Mutating a minibinder against a bacterial SCP domain

The target was a bacterial SCP domain-containing protein, and the sequence used may be just one domain of it. The binder was a helical protein of 90 residues.

Target sequence: MLDLTNAARAQGRTCGATAYAAAPALTLNTQLGQAAQGHAADMAAQNYFSHTSKDGRTAGQRIAAAGYAYRTWGENIIAGQPTAQAAVDGWLKSEGHCKNIMNPNFRELGVGYAYKSGTEFGHYWVQNLGTR

Starting binder: QEYLELFKKFSSNSNDKKVVEFVKKVIEELIEKAGISKEELFKIFEKILKESGDIHDALMEFLLEIKKRYKKAKKLIKKLVKQFLKLISQ

Here is the predicted structure of the unmutated complex.
């Protein structure tokens, strides 16, 4: 996920009508990763798809609860994609997700992935982006 | 019409346009095959889209919400989910 996200950021691209220059490479952050993994697992375990978790928290609240003192944050979620490449490609096709990936203000990345057979989508991916 | 306004801001991205057309198909099939009112379907979708801000996320959440509210639509929703996942994998 990190290398695929950074490959996308390494070249300029257009998200909808907005042109973005190449953005600096992201680095992994454990606290963003804990928030992302917790949400992926929750969506898989409870068979739902939303930025708002079942306990009512937003992505920012989950990130703060993990101890990440964000200045800014972003979250991309996608389900049903069986590989990290398919998840990133799917995000880049959406204007909103593409803008999150290309935002030059984000410096750090956390990744979450869960699989559960019998859920509607099977595969659940979470990408939390942040800067402190 | 106000329903057309929901989709207006997703016209600048060809992938978003594809998803808008699929949302129209989803709503049409839910009306025809599950007998759910058009007005109710748009009301539910509009609320989800406003909160999500992304047409892809909104459709995924919408399909699960309809499955939850309308048990007779369960098989149709399962089919529509498979079609959507195929659409976004191209």

The site on the target included a loop carrying Y48, F49 and H51, strand residues I77 to A79, the stretch from K93 to H97, and a loop carrying E120 and F121. All structures and binding effects here were computed, not measured, and may be mistaken. Each variant was made from the best binder so far, the incumbent, and compared with it. Mutated positions always belong to the binder, and the residues they touch to the target.

M60F changed a methionine in the binder's fourth helix that lay against target F49, A79 and F121. Predicted affinity rose, and the variant became the incumbent. The phenylalanine kept those contacts and also reached I78, probably because a broad, rigid ring covered this hydrophobic patch better than a flexible chain.

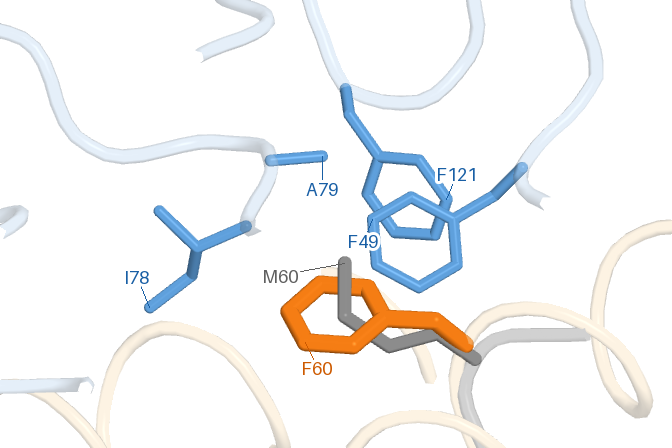
M60F beside target F49, I78, A79 and F121, with the old side chain gray, the new one orange and target residues blue. The close-ups each come from a single predicted structure, whose polar contacts are dashed; a bond that most other predictions lack is treated as absent in the text.

F60L replaced that ring, which touched F49, I78, A79 and F121, with leucine. The modelled interface deteriorated, so F60 stayed. Leucine reached only F49 and F121, and binder L85 lost contact with F121. Being hydrophobic was apparently not enough without the reach to meet the strand.

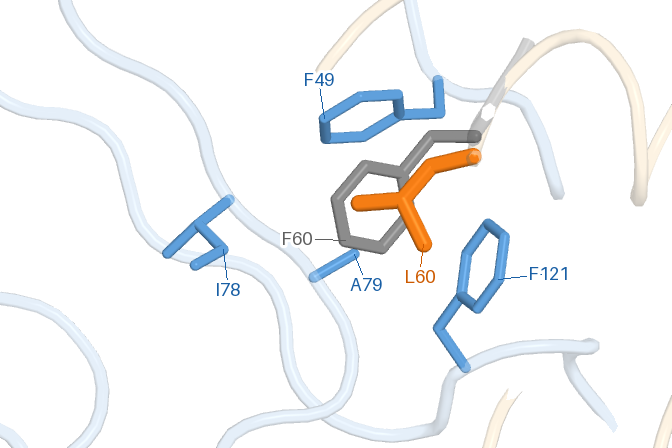
F60L with target F49, I78, A79 and F121.

H56L, F60L, L64D and I88Y came together. Besides F60 on its patch, H56 had rested on target S94, L64 on Y48, E120 and F121, and I88 had made a backbone hydrogen bond to K93. The combination was predicted to be severely damaging, and the binder could not be placed reliably. An aspartate among aromatic rings and beside acidic E120 was a plausible culprit, though F60L already carried a cost.

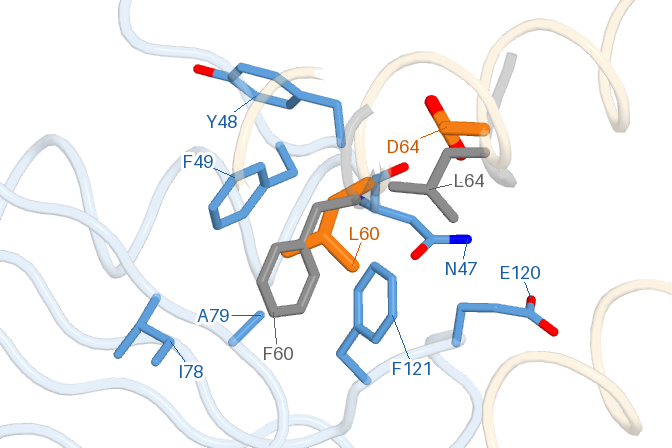
F60L and L64D laid onto the incumbent's pose, near target Y48, F49, E120 and F121.

The next variant combined D16Q, D57Y, V81W and I88Y. D16 had sat near the like charge of target E95, while D57 lay against F49 and hydrogen-bonded to H51 and H97. V81 touched F121, and I88 bonded to K93. Predicted affinity fell steeply, with no dependable binding arrangement. Losing the histidine bonds or crowding the interface with rings could each have contributed.

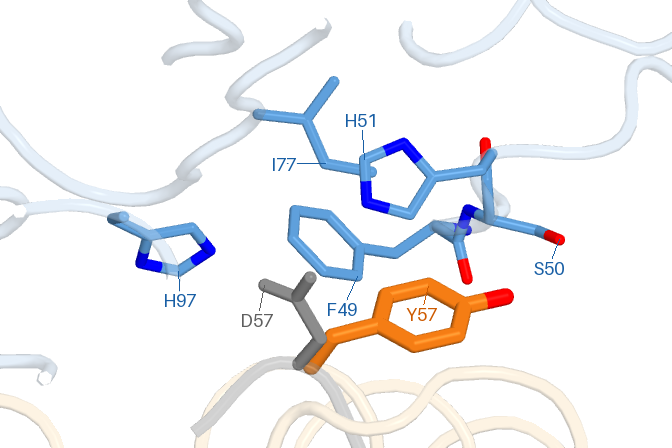
D57Y laid onto the incumbent's pose, near target F49, H51 and H97.

D57M changed only the aspartate that touched F49 and bonded to H51 and H97. This was predicted to be highly damaging, leaving the binder's position uncertain. Methionine offers hydrophobic surface but cannot replace a carboxylate's hydrogen bonds, which suggested that the histidine pair was an important polar anchor.

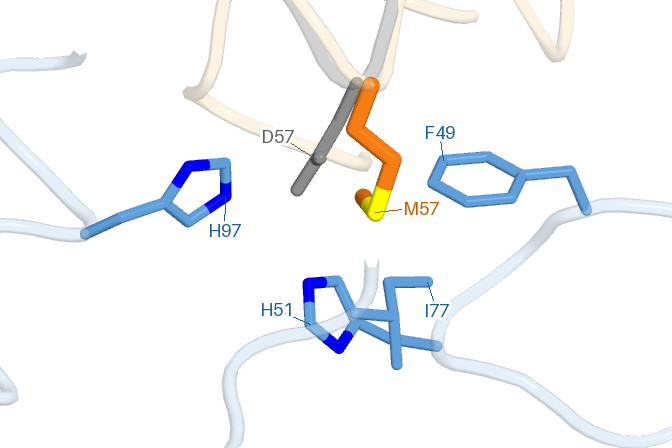
D57M laid onto the incumbent's pose, with target F49, H51, I77 and H97.

S12K with F60M altered a loop serine hydrogen-bonded to target E95 and the ring on the hydrophobic patch. Predicted affinity fell. The lysine found no lasting partner despite the acid nearby, methionine again missed I78, and binder L85 lost F121. The return to methionine could have explained the drop, so the lysine's share was unclear.

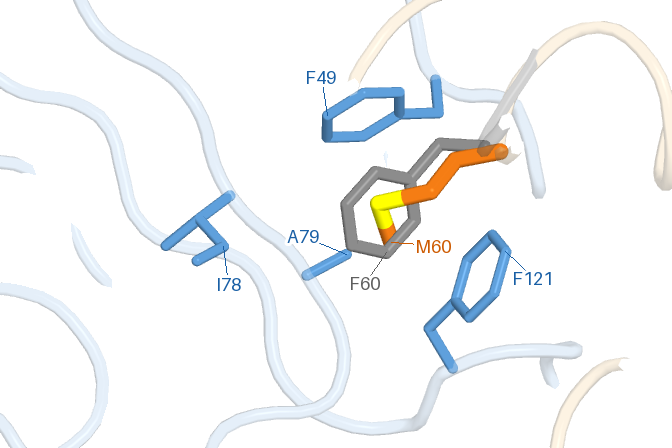
F60M with target F49, I78, A79 and F121.

S12M, E61N, I77N and L85P were tried next. S12 had bonded to E95, E61 grazed F49 and S50, binder I77 had no consistent target contact, and L85 lay against G80 and F121. The modelled interface deteriorated badly, and no convincing complex emerged. Proline may have disrupted the fifth helix, but it was not tested alone.

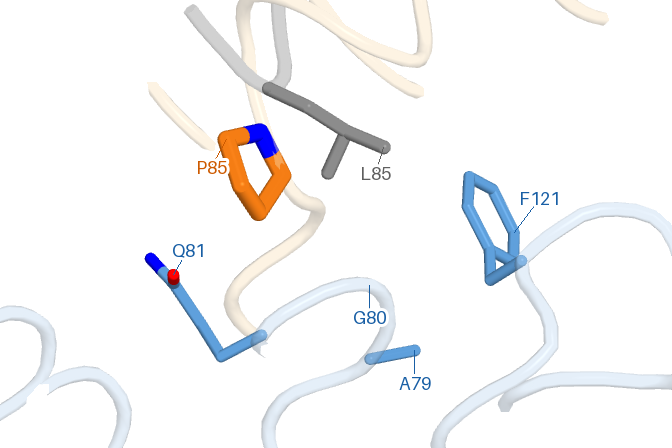
L85P with target A79, G80, Q81 and F121.

L64V shortened the fourth-helix leucine that touched target Y48, E120 and F121. It was predicted to be advantageous and was carried forward. Valine kept E120 and F121 but lost Y48, and binder L85 lost F121. The contacts did not explain the gain, though a compact side chain may have let the helix sit more comfortably.

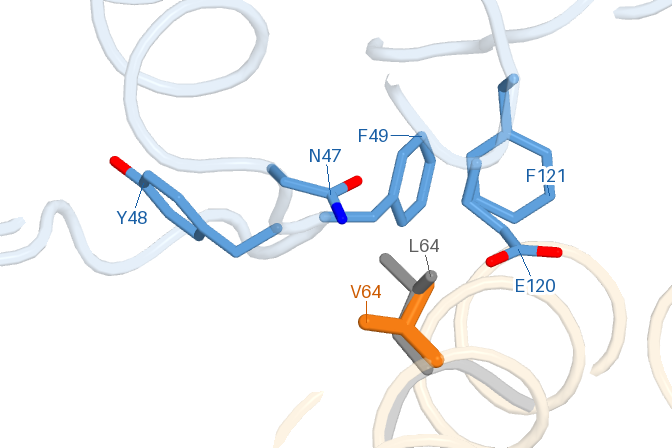
L64V among target N47, Y48, F49, E120 and F121.

V64A trimmed the same position further, from a valine touching E120 and F121. Predicted affinity fell, and valine was retained. Alanine touched only F121. With leucine and alanine both behind valine, the position seemed to favor an intermediate size.

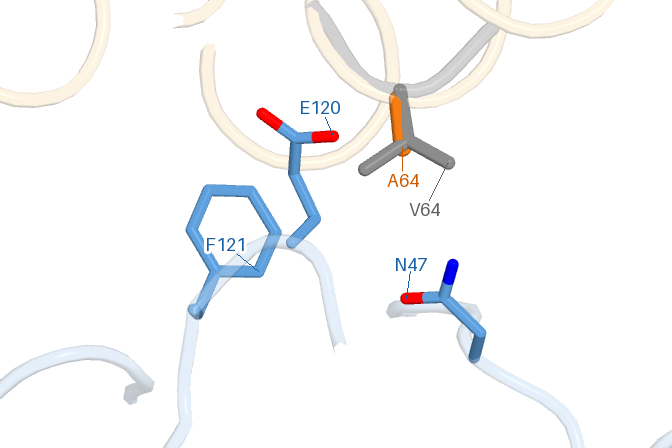
V64A with target N47, E120 and F121.

Another variant carried S12N, D57Y, F60R and I77K. S12 had bonded to E95, D57 to the histidine pair, F60 covered the hydrophobic patch, and binder I77 brushed E120. Predicted affinity dropped sharply, and no trustworthy placement remained. Removing the carboxylate while putting a charge on the hydrophobic patch probably compromised both neighboring anchors.

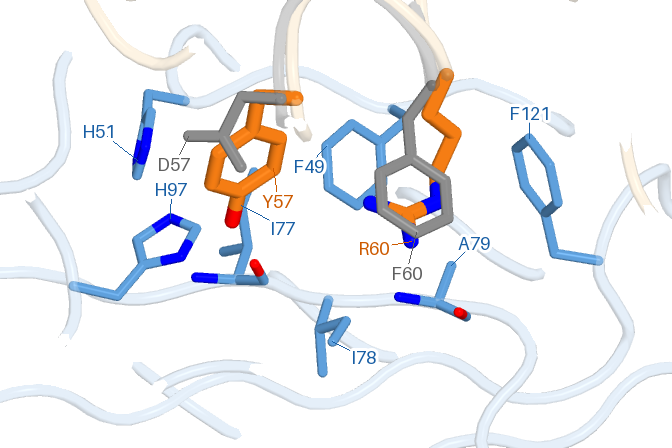
D57Y and F60R laid onto the incumbent's pose, near target F49, H51, I78, H97 and F121.

D16Y, D54E, E61Q and Q90N followed. D16 had been near target E95, and the loop residue D54 had hydrogen-bonded to S94 and rested on H97. E61 only skimmed F49 and S50, as Q90 did K93. The set was predicted to be very damaging, with the binding geometry unresolved. Glutamate might have been too long for the bond to S94, although the other mutations could also have been responsible.

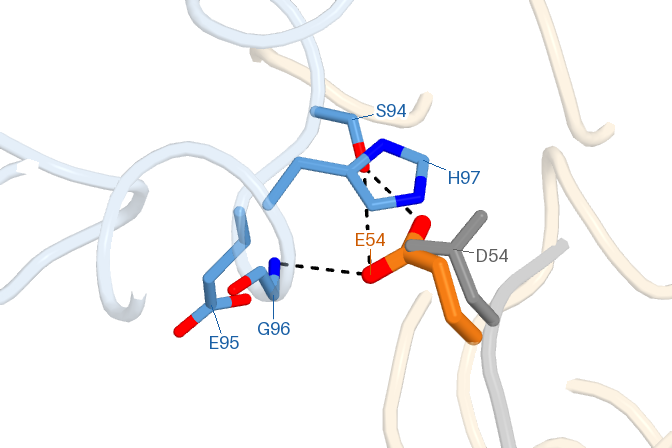
D54E with target S94, E95, G96 and H97.

D54S isolated that loop aspartate, with its bond to S94 and contact with H97. Predicted affinity fell a long way. Serine hydrogen-bonded to H97 instead of S94, while binder N13 and I88 both lost their hydrogen bonds to target K93. The aspartate seemed to help align the binder along this whole stretch, and the new bond did not compensate.

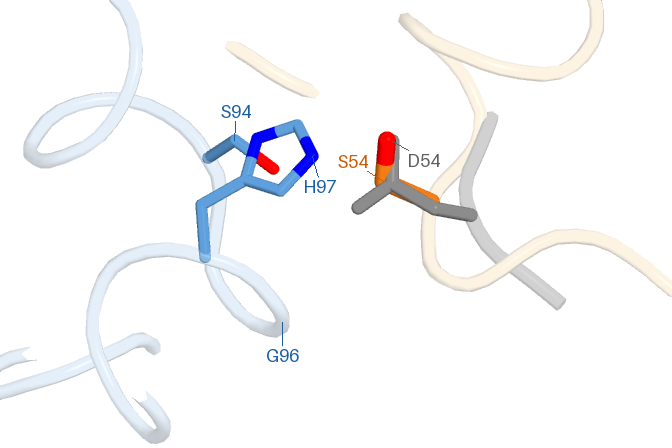
D54S with target S94, G96 and H97.

S11E, D16E, K67R and R69K were introduced together. S11 and R69 had no regular target contact, D16 sat near E95, and K67 lay against E120 and formed a salt bridge with it. The modelled interface improved, and all four entered the incumbent. E16 hydrogen-bonded to the backbone of E95 despite the nearby like charge, and R67 kept the salt bridge. E11 and K69 stayed clear of the target. Elsewhere, binder V64 gained N47 and S12 lost its bond to E95. Glutamate's extra reach may have helped, but no mutation could be credited individually.

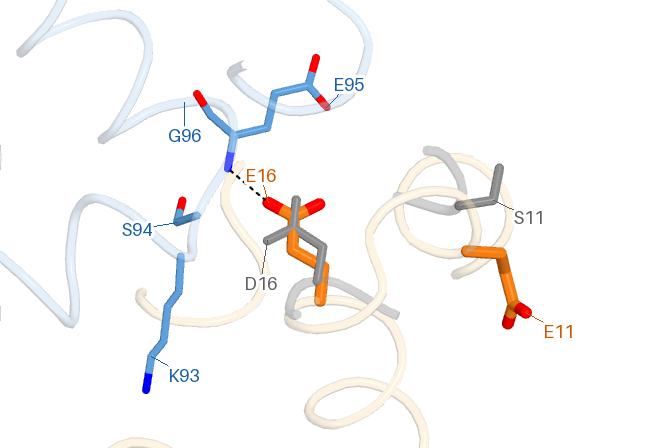
D16E and S11E, with target K93, S94, E95 and G96.

H56Y with F60V changed the histidine resting on target S94 and the ring spanning F49, I78, A79 and F121. The pair was predicted to be damaging. Tyrosine added K93, and binder V81 and L85 picked up E120 and F121 respectively, but V60 lost I78 and A79, and V64 lost E120. As with leucine, poor coverage of the strand from position 60 probably outweighed the gains.

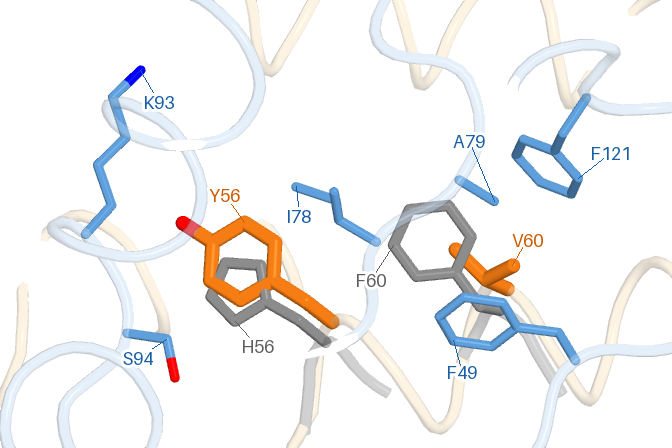
F60V and H56Y with target F49, I78, A79, K93, S94 and F121.

E16R, D57N, E61K and R67F made up the next variant. E16 had bonded to the E95 backbone, D57 to both histidines, and R67 had paired with E120, while E61 lightly touched F49 and S50. Predicted affinity plunged, and the model gave no credible complex. Losing the salt bridge and the charge at position 57 may both have mattered, so asparagine alone could not be judged.

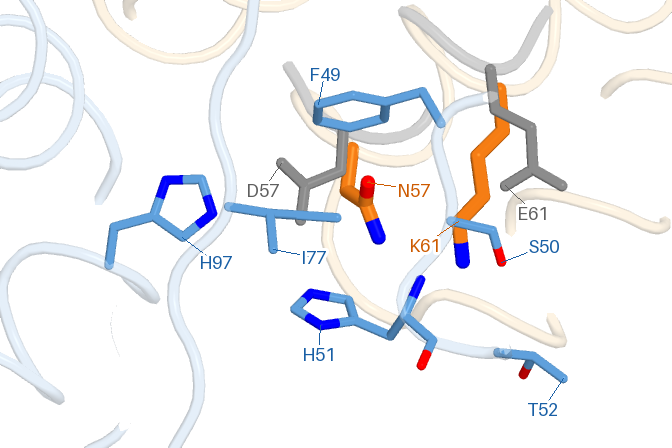
D57N and E61K laid onto the incumbent's pose, near target F49, S50, H51 and H97.

E16N, E61W, V64L and S89D came next. E16 had held the E95 backbone and V64 touched N47, E120 and F121, while E61 brushed F49 and S50, and S89 brushed Q81 and K93. The modelled interface deteriorated greatly, leaving no reliable placement. Leucine had already trailed valine, and a tryptophan one helical turn away may have added crowding.

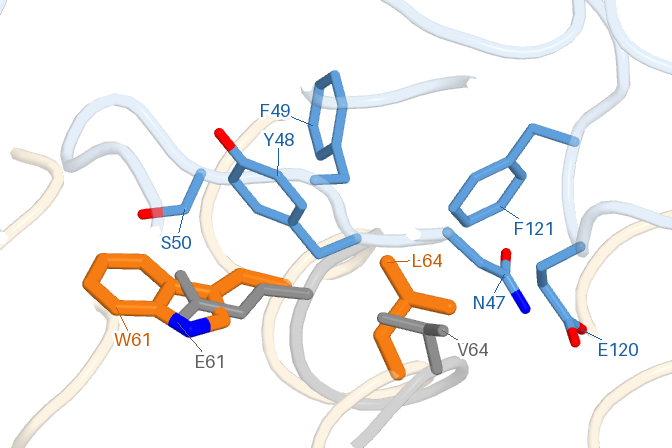
V64L and E61W with target N47, Y48, F49, S50, E120 and F121.

V20I enlarged a second-helix valine that had no sustained contact with the target. Predicted affinity fell, so it was discarded. Isoleucine made no such contact either, leaving the interface contacts with no explanation to offer. A change in the binder's own packing was one possibility.

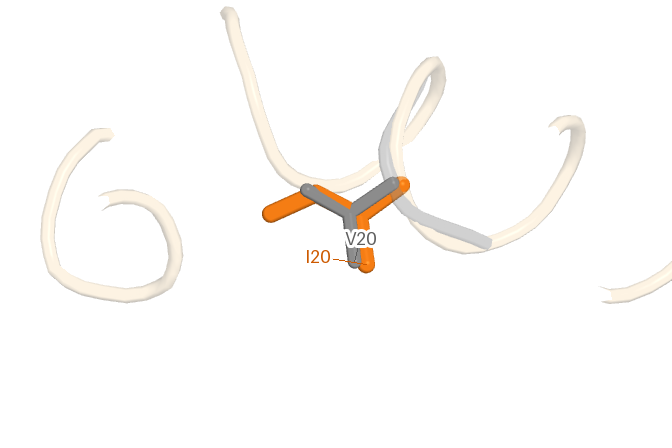
V20I, with no target residue close enough to be drawn.

N13G and L59M changed a loop asparagine that just grazed target G16, K93 and E95, and a fourth-helix leucine without a lasting target contact. Predicted affinity rose, and both were kept. Neither new residue touched the target consistently, but binder N15 hydrogen-bonded to the backbone of K93, and S89 replaced I88 in making a backbone bond to that lysine. Loop flexibility or internal repacking may have allowed this shift.

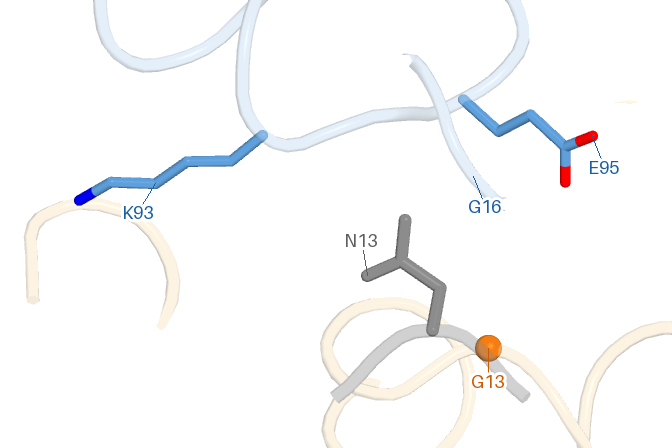
N13G with target G16, K93 and E95.

F60W with V64M enlarged the ring on F49, I78, A79 and F121 along with the valine, which by then touched N47, Y48, E120 and F121. This was predicted to be strongly damaging, and the binder's location became uncertain. Two larger neighbors on one helix face probably overfilled the space, though their effects were not separated.

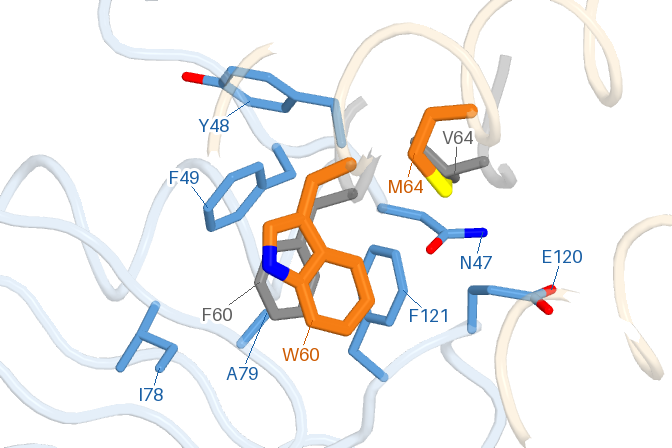
V64M and F60W laid onto the incumbent's pose, near target N47, Y48, F49, I78, A79, E120 and F121.

The best design overall carried S11E, N13G, D16E, L59M, M60F, L64V, K67R and R69K. Its predicted affinity was far higher than that of the starting binder, and its interface was modelled with confidence.

Final binder: QEYLELFKKFESGSNEKKVVEFVKKVIEELIEKAGISKEELFKIFEKILKESGDIHDAMFEFLVEIRKKYKKAKKLIKKLVKQFLKLISQ

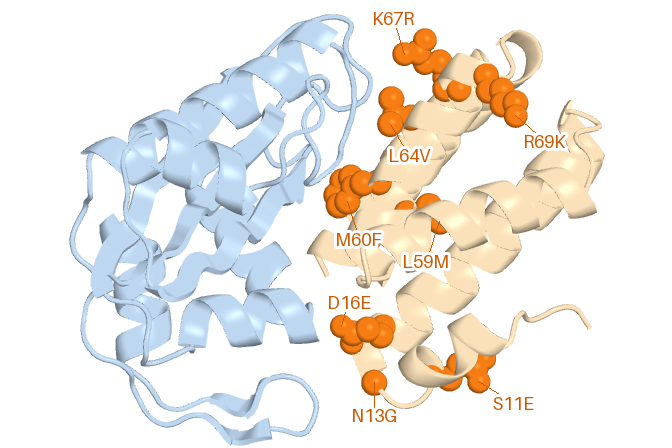
The final complex, with the target pale blue, the binder pale orange and side chains that differ from the start as orange spheres.

The predictions favored a binder whose fourth helix combined a closely fitted hydrophobic face with polar anchors. Binder position 60 did best as phenylalanine, spanning target F49, I78, A79 and F121, and position 64 as a compact valine beside Y48, E120 and F121. Aspartate was favored at 57, facing H51 and H97, and at 54, bonding to S94. Single substitutions at those two positions caused large predicted losses.

Around that center, the best model had a positive side chain at 67 against target E120, glutamate at 16 reaching the E95 backbone, small or medium hydrophobic residues at 81 and 85 against F121 and G80, and hydrogen bonds to K93 from binder N15, S89 and Q90. These features were less certain because none was tested alone. The predictions argued against replacing either anchoring aspartate, shrinking position 60, cutting 64 down to alanine, or putting charge or extra bulk at 60 and 64, although the evidence on charge and on enlarging both came from combined mutations.